The starting design is a 67-residue minibinder that lays two helices against a bacterial opine dehydrogenase domain-containing protein.

Target sequence: MNPIVHPPGVLLNAGRVERSRGEFYFYEEGVTPGVVKVIEGLDRERLALGAAYGIALTPVAEGFAKAGFGPRGDLWSVINGSRMLTALRAPGQLDTRWLTEDIPYGLATWTALAEKIGVEMPVARSLIALGSALLGRDFEAERRDLRALGIDNLPVESLARYLETGGKE

Starting binder sequence: GRSRDYSFRERSEILARNVAFLVEAGTEEGRKLAKKFLKYFLEGFDDDFDELLEEFREFKEEYKALQ

The two are predicted to dock like this:
């Protein structure tokens, strides 16, 4: 799962995925500079959410470089310097785990946590809406079902206070 | 179990339950572990979940022994 990269990459290439049945290189051909800007915007939202909870998260470009995919640098340079990433093919259809797992269990649960602590995630919400339209699913309703099953029911206000203060208040 | 033996739905349920327990416990050790669980979640389930589960079991045993 990679909710920062897979949903924006697939959704912004949705026509090509369907037209070619995934016969293109996902990163080398699909994650163009404009797509990278969307990914970077989403990553800034994720990093801000982590910071609001007192957690320093690894920026996506740094995570790719540490995993040994490409040289250290900006996200576009890390991706396009990687032999492994540039050789990866796109999914063959839009009904792919890169959307059906990464959206509900990544983006949608992140926006639920963000909503409770007052962090704005407009790029994440936009990707959720696009994915819902493309797949004929209501990922926001599925997010509410996750509330019944755990993540959305986290005691988020108590958790944020606890993480800030160490439980001394 | 290994992290690959859990669906993302199952991992989310376990994470939520364990974090709720750690918040209720209210200890500094619990706070550190809750941050690890939340970080694991916000990084897209890419860390070793099995290590987190073992740390939680150890925390829970020690916490209950002190009650």
């Amino acid at each position: 799962m990679n909710p920062i990269v897979h949903p924006p990459g697939v959704l912004l290439n949705a026509g090509r995925v369907e037209r070619s049945r995934g016969e293109f290189y996902f990163y080398e051909e699909g994650v163009t500079p404009g797509v990278v800007k969307v990914i970077e915007g989403l990553d800034r939202e994720r990093l801000a959410l982590g910071a609001a909870y007192g957690i320093a998260l690894t920026p996506v470009a740094e995570g790719f470089a540490k995993a040994g995919f490409g040289p250290r640098g900006d996200l576009w340079s890390v991706i396009n310097g990687s032999r492994m990433l540039t050789a990866l093919r796109a999914p063959g259809q839009l009904d792919t785990r890169w959307l059906t797992e990464d959206i509900p269990y990544g983006l949608a649960t992140w926006t639920a946590l963000a909503e409770k602590i007052g962090v704005e995630m407009p790029v994440a919400r936009s990707l959720i809406a696009l994915g819902s339209a493309l797949l004929g699913r209501d990922f926001e309703a599925e997010r509410r079902d996750l509330r019944a099953l755990g993540i959305d029911n986290l005691p988020v206000e108590s958790l944020a206070r606890y993480l800030e203060t160490g439980g001394k208040e | 179990g290994r992290s690959r033996d859990y669906s993302f739905r199952e991992r989310s349920e376990i994470l939520a339950r364990n974090v709720a327990f750690l918040v209720e416990a209210g200890t500094e050790e619990g706070r550190k572990l809750a941050k690890k669980f939340l970080k694991y979640f916000l990084e897209g389930f890419d860390d070793d979940f099995d290590e987190l589960l073992e740390e939680f079991r150890e925390f829970k045993e020690e916490y209950k022994a002190l009650q």

On the binder's first helix, F8 and R9 rest against target Y105, while V19 and V23 reach target L159. On the second, L38 and K39 lie against target I55, and F41 and L42 settle around target W110. All structures and outcomes here are computed rather than measured, with each mutation's effect judged from how a predicted complex rates at its interface.

The first step, E13T/A34I/F41L, comes out ahead of the start in the prediction. The pose shifts, and binder T13 hydrogen-bonds to target R144, where the glutamate only grazed target L149. Binder I34 packs against target L163, which alanine hardly reached. Binder L41 gives up the ring's packing on target T109 and W110 but keeps the backbone hydrogen bond to W110. A better hydrophobic fit at 34 and the new polar contact plausibly help, though their shares cannot be separated. All three mutations carry forward as the current lead.

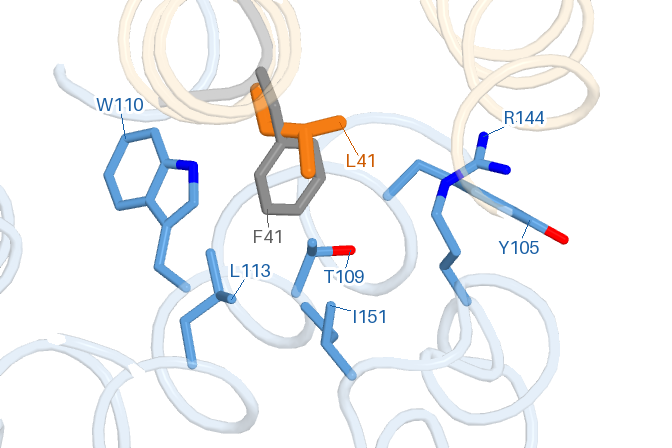
F41L near target T109, W110 and L113, with the old side chain in gray, the new one in orange and target residues in blue. Dashes in these pictures mark polar contacts in a single prediction; the text follows the consensus of the predictions, so the two can differ.

With S12K/A16L/F37H, the prediction is level with the current lead, which stays. As the pose moves, binder K12 trades the serine's hydrogen bond to target R144 for one to target T109, and packs on target L146. Binder L16 only brushes the surface, and H37 loses the phenylalanine's contact with target L149. The gains and losses may simply cancel.

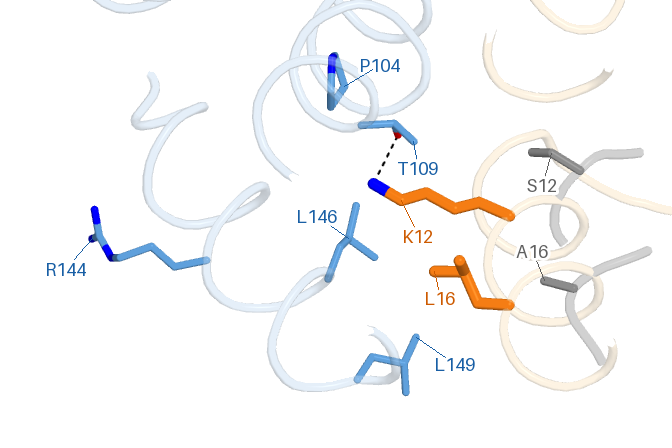
S12K and A16L beside target T109, R144, L146 and L149.

F8H/K39E/L41Q falls behind in the prediction and is dropped. Binder H8 makes more contact with target E101 and Y105 than the phenylalanine did, E39 still leans on target I55, and Q41 keeps the backbone bond to target W110. Those contacts do not explain the decline. One possible cost is placing a polar amide at 41, close to the hydrophobic target residues L113 and L149.

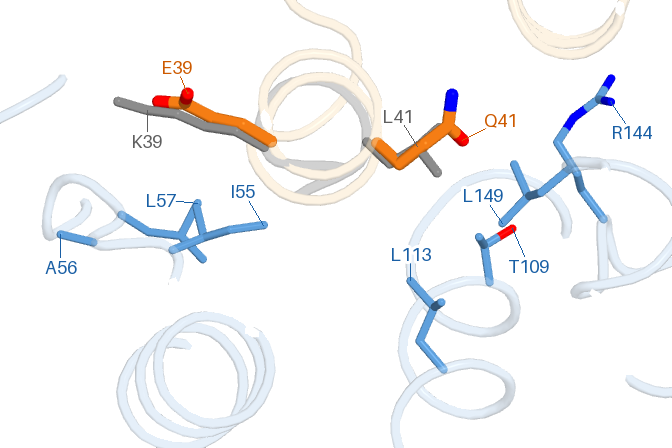
L41Q and K39E with target I55, L57, T109 and L113.

S7R/F8R also trails the current lead in the prediction. Binder R8 packs on target P3, E101 and Y105 and forms a salt bridge with target D102. However, binder R7, replacing a serine that barely met the target, sits close to target R97, and binder R9 loses its hydrogen bond to target Y105. Repulsion between the arginines may offset the salt bridge.

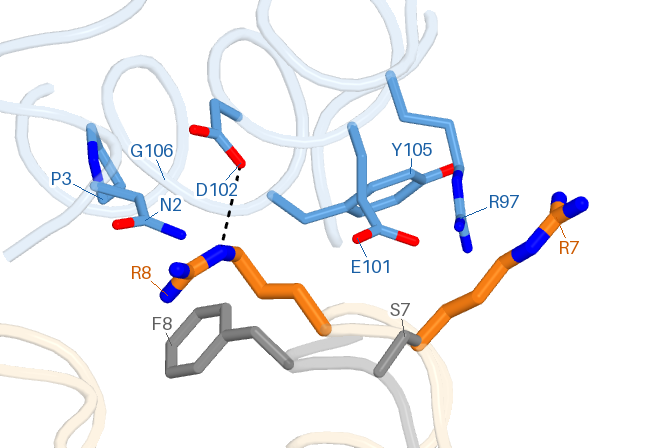
F8R and S7R near target R97, E101, D102 and Y105.

R9N/L22Q/I34V lands far behind in the prediction. Binder R9 had packed on target E101 and hydrogen-bonded to target Y105 and R144, whereas the shorter asparagine keeps only its packing on Y105. Binder Q22 merely skims target Y162, and V34 still meets target L163 with one carbon fewer. The polar contacts lost at 9 are the most visible change, but thinner packing at 34 could also contribute.

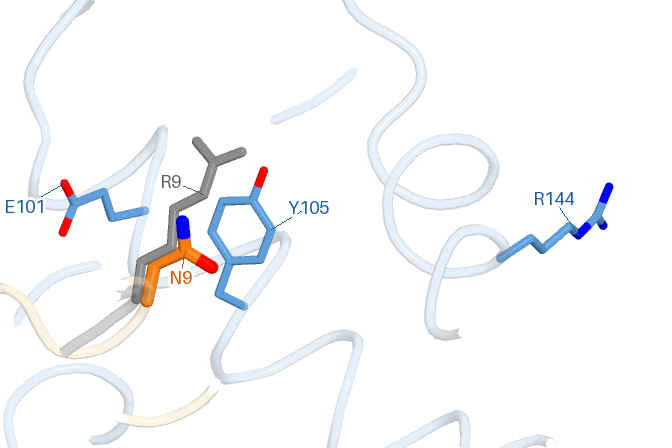
R9N with target E101, Y105 and R144.

R9E/S12L/T13E draws even in the prediction, leaving the current lead in place. Binder E9 retains the hydrogen bond to target Y105, and both new glutamates form salt bridges with target R144. Binder L12 swaps the serine's hydrogen bond for packing on target R144 and L149. Farther along, binder E43 and F45 lose their hold on target T58. This face of the first helix evidently accepts quite different chemistry, though charge pairing brings no net gain here.

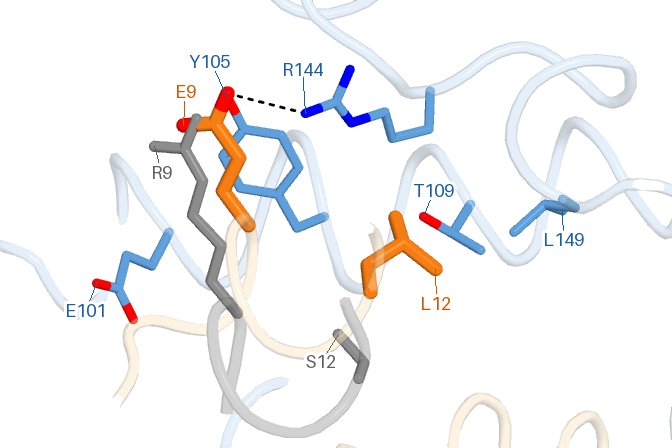
R9E and S12L around target Y105, R144 and L149.

The prediction puts F8V/K39I behind the current lead. Binder V8 packs on target E101 and Y105, which is more than the phenylalanine managed, and I39 lies on target I55 as the lysine did. Elsewhere, binder F45 leaves target T58 and G63. The local contacts offer no clear cause, although both new residues are beta-branched and generally less comfortable in a helix.

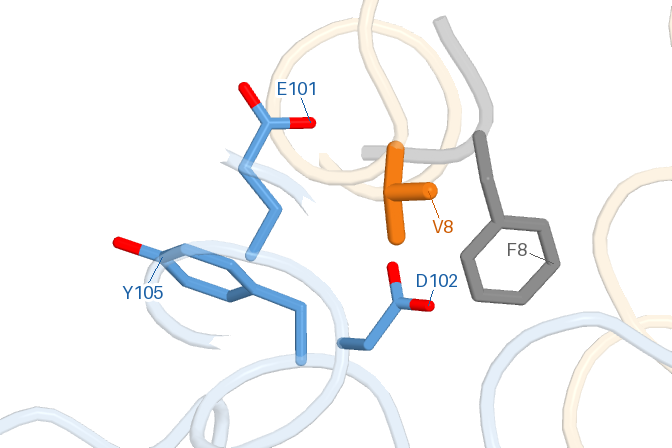
F8V next to target E101, D102 and Y105.

S12A/I34A drops far behind in the prediction. Binder A12 cannot make the serine's hydrogen bond to target R144, and A34 no longer reaches target L163. The pose shifts, and binder R9 loses its bonds to target Y105 and R144. Since lysine and leucine at 12 appear in designs that hold level, the serine's bond itself seems replaceable. The likelier trouble is trimming both positions with nothing to fill the space.

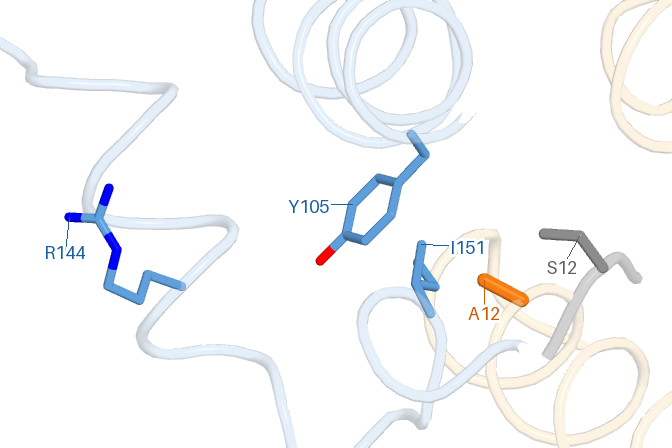
S12A near target Y105, R144 and I151.

L38E/K39G comes out far behind, and the prediction no longer finds a reliable binding pose. In the current lead, binder L38 lightly touches target I55, L113 and L163, and K39 packs on I55. Glutamate would bring a charge into these hydrophobic surroundings, while glycine removes a side chain and tends to loosen a helix. Either could unsettle the interface.

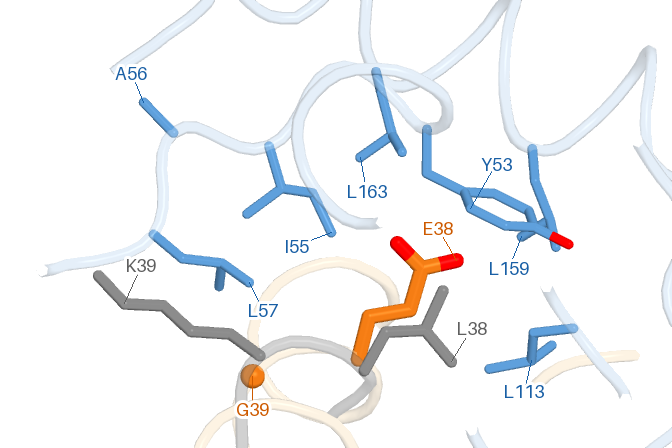
L38E and K39G with target I55, L113, L159 and L163.

L41I/D47G moves ahead in the prediction and becomes the current lead. Binder I41 keeps the backbone bond to target W110 and adds packing on target T109 and L149, suggesting that its branched shape fits better than leucine's. Binder position 47 has no steady target contact as either residue, but glycine might help by freeing the loop, so the credit cannot go to I41 alone. Binder F8 also settles against target P3 and E101.

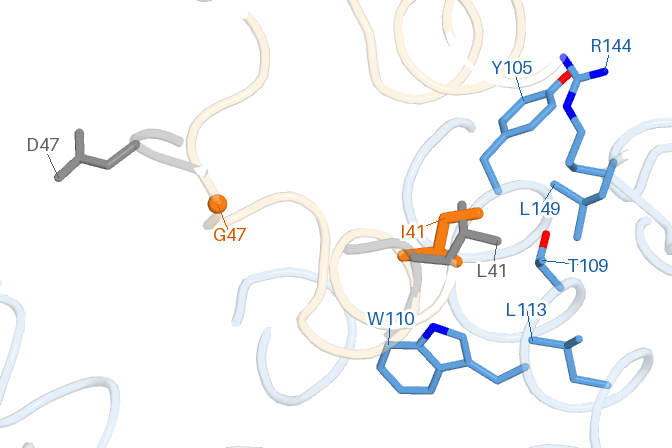
L41I and D47G, shown with target T109, W110, L113 and L149.

Against this design, S7K/T13Q slips behind in the prediction. Binder K7 only grazes target R97 and E101. Binder Q13 loses the threonine's hydrogen bond to target R144 and barely reaches target D145, while neighbouring binder S12 lets go of R144 too. The loss of this small polar cluster is a reasonable explanation.

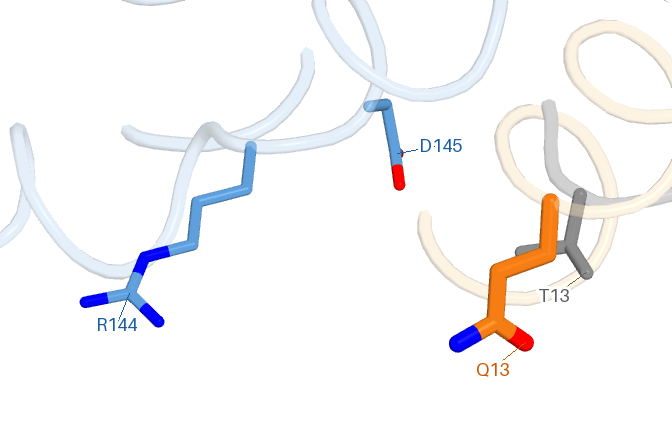
T13Q beside target R144 and D145.

For S12N/L38E/D46T, the prediction is far behind the current lead and yields no dependable pose. The mutations replace binder S12, bonded to target R144; binder D46, bonded to the backbone of target M1; and binder L38, now packed among target I55, L113 and I151. Both designs containing L38E lose their pose, which points to a charge in this hydrophobic pocket as the cause, although it is never tested alone.

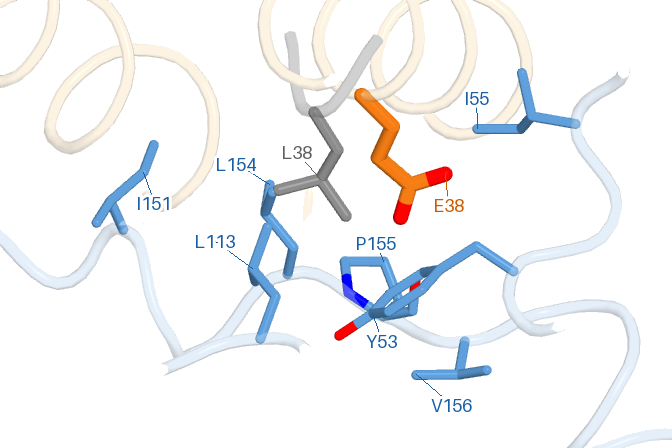
L38E among target Y53, I55, L113 and I151.

S7N/S12D/E43R finishes far behind in the prediction. Binder N7 makes no lasting contact, and D12 gains a salt bridge with target R144. The conspicuous loss is at binder 43, where glutamate had packed on target L57 and hydrogen-bonded to target M1 and to both the backbone and side chain of target T58. Arginine cannot accept hydrogen bonds as a carboxylate does, and it only brushes target P3, R46 and W110. Losing that anchor probably outweighs the salt bridge.

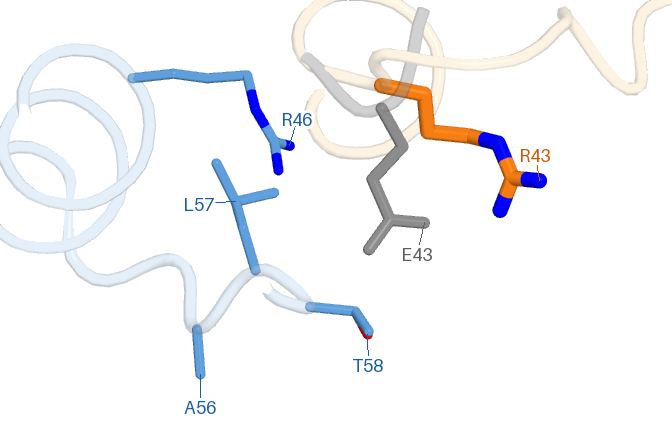
E43R near target R46, A56, L57 and T58.

F8N/S12E/F37L likewise ends up far behind in the prediction. Binder F8 had nestled among target N2, P3, E101 and D102, but asparagine sits instead by target Y105 and R144. Binder E12 packs on target L149 without pairing with R144, binder T13 loses its bond to R144, and L37 misses the contact with L149 that phenylalanine made. Removing both rings seems to cost support on both helices.

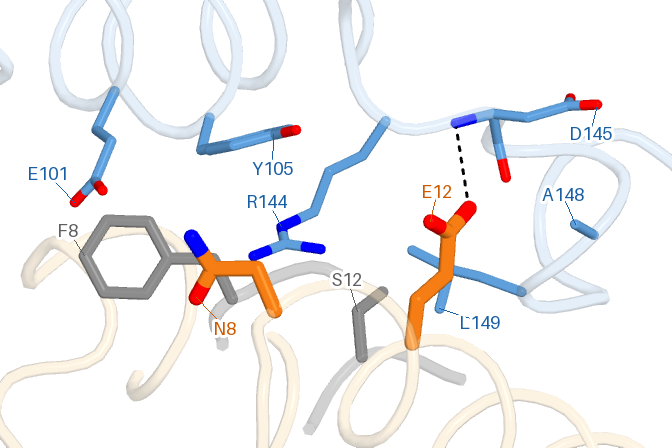
F8N and S12E with target E101, Y105, R144 and L149, the old binder laid onto the new pose.

A16Y/K35W/D46S leaves the design behind in the prediction. Binder Y16 spreads over target R144 to L149, a much broader contact than alanine's. Yet W35 packs only on target I55, giving up the lysine's hydrogen bond to the backbone of target G54, its packing on target L163 and its salt bridge with target E164. Binder S46 loses the bond to target M1, and binder I34 and F37 lose their packing. The added bulk apparently does not repay these losses.

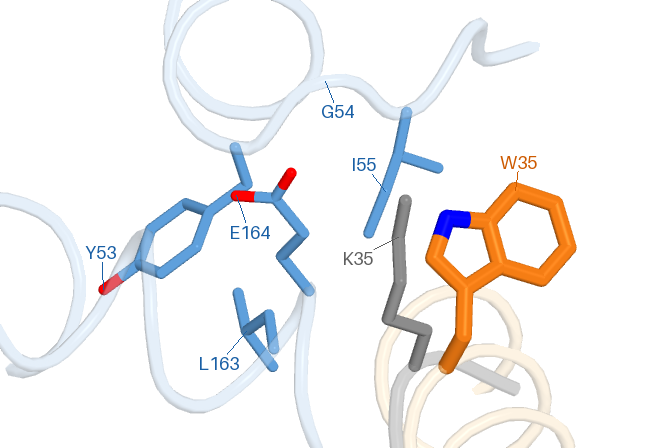
K35W with target G54, I55, L163 and E164.

R9D/K35E comes out behind in the prediction as well. Binder D9 stays on target Y105 and forms a salt bridge with target R144, but binder S12 loses its bond to that arginine. Binder E35, like the tryptophan, is left touching only target I55. Lysine probably suits this position because it can both donate to the backbone carbonyl of target G54 and pair with target E164, and glutamate can do neither.

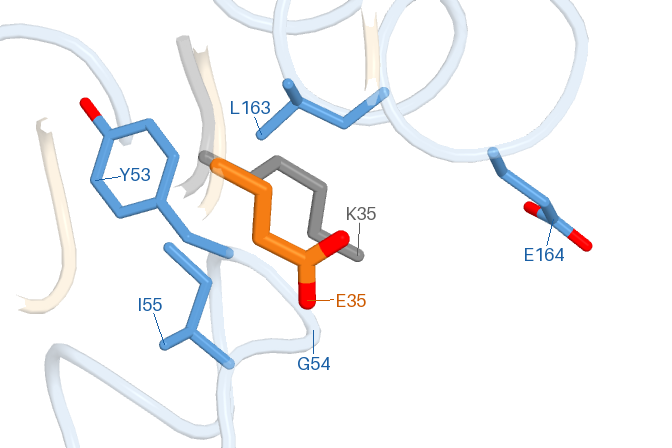
K35E near target G54, I55, L163 and E164.

The best design overall is therefore the one reached with L41I/D47G. It differs from the start by E13T/A34I/F41I/D47G and comes out far ahead of it in the prediction, with a confidently modelled interface.

Final binder sequence: GRSRDYSFRERSTILARNVAFLVEAGTEEGRKLIKKFLKYILEGFDGDFDELLEEFREFKEEYKALQ

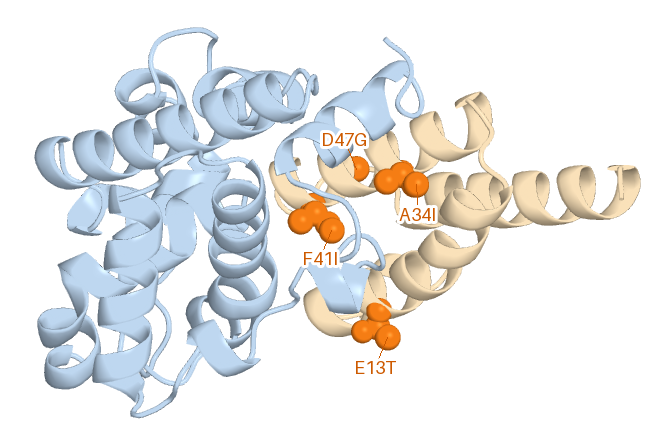
The whole final complex, with the target in pale blue, the binder in pale orange and side chains that differ from the start as orange spheres.

The predictions favor a hydrophobic face on the binder's second helix: isoleucine at 34 against target L163, leucine at 38 among target I55, L113 and I151, isoleucine at 41 on target T109 and L149, and the unvaried L42 against target L49, L57 and W110. Around it they favor binder K35 reaching target G54 and E164, K39 lying along target I55, E43 bonded to target T58, and D46 at target M1. On the first helix, they favor keeping F8 and having positions 9, 12 and 13 engage target Y105 and R144, which R9, S12 and T13 do, though E9, L12 and E13 together fare about as well.

Because the mutations come in groups, these preferences are inferences. The predictions argue most strongly against a charge at binder 38, and also against reversing the charge at 35 or 43, shrinking 34, making 41 polar, or placing a positive residue at 7 near target R97. They give little reason to chase extra salt bridges or bulk at the expense of contacts already in place.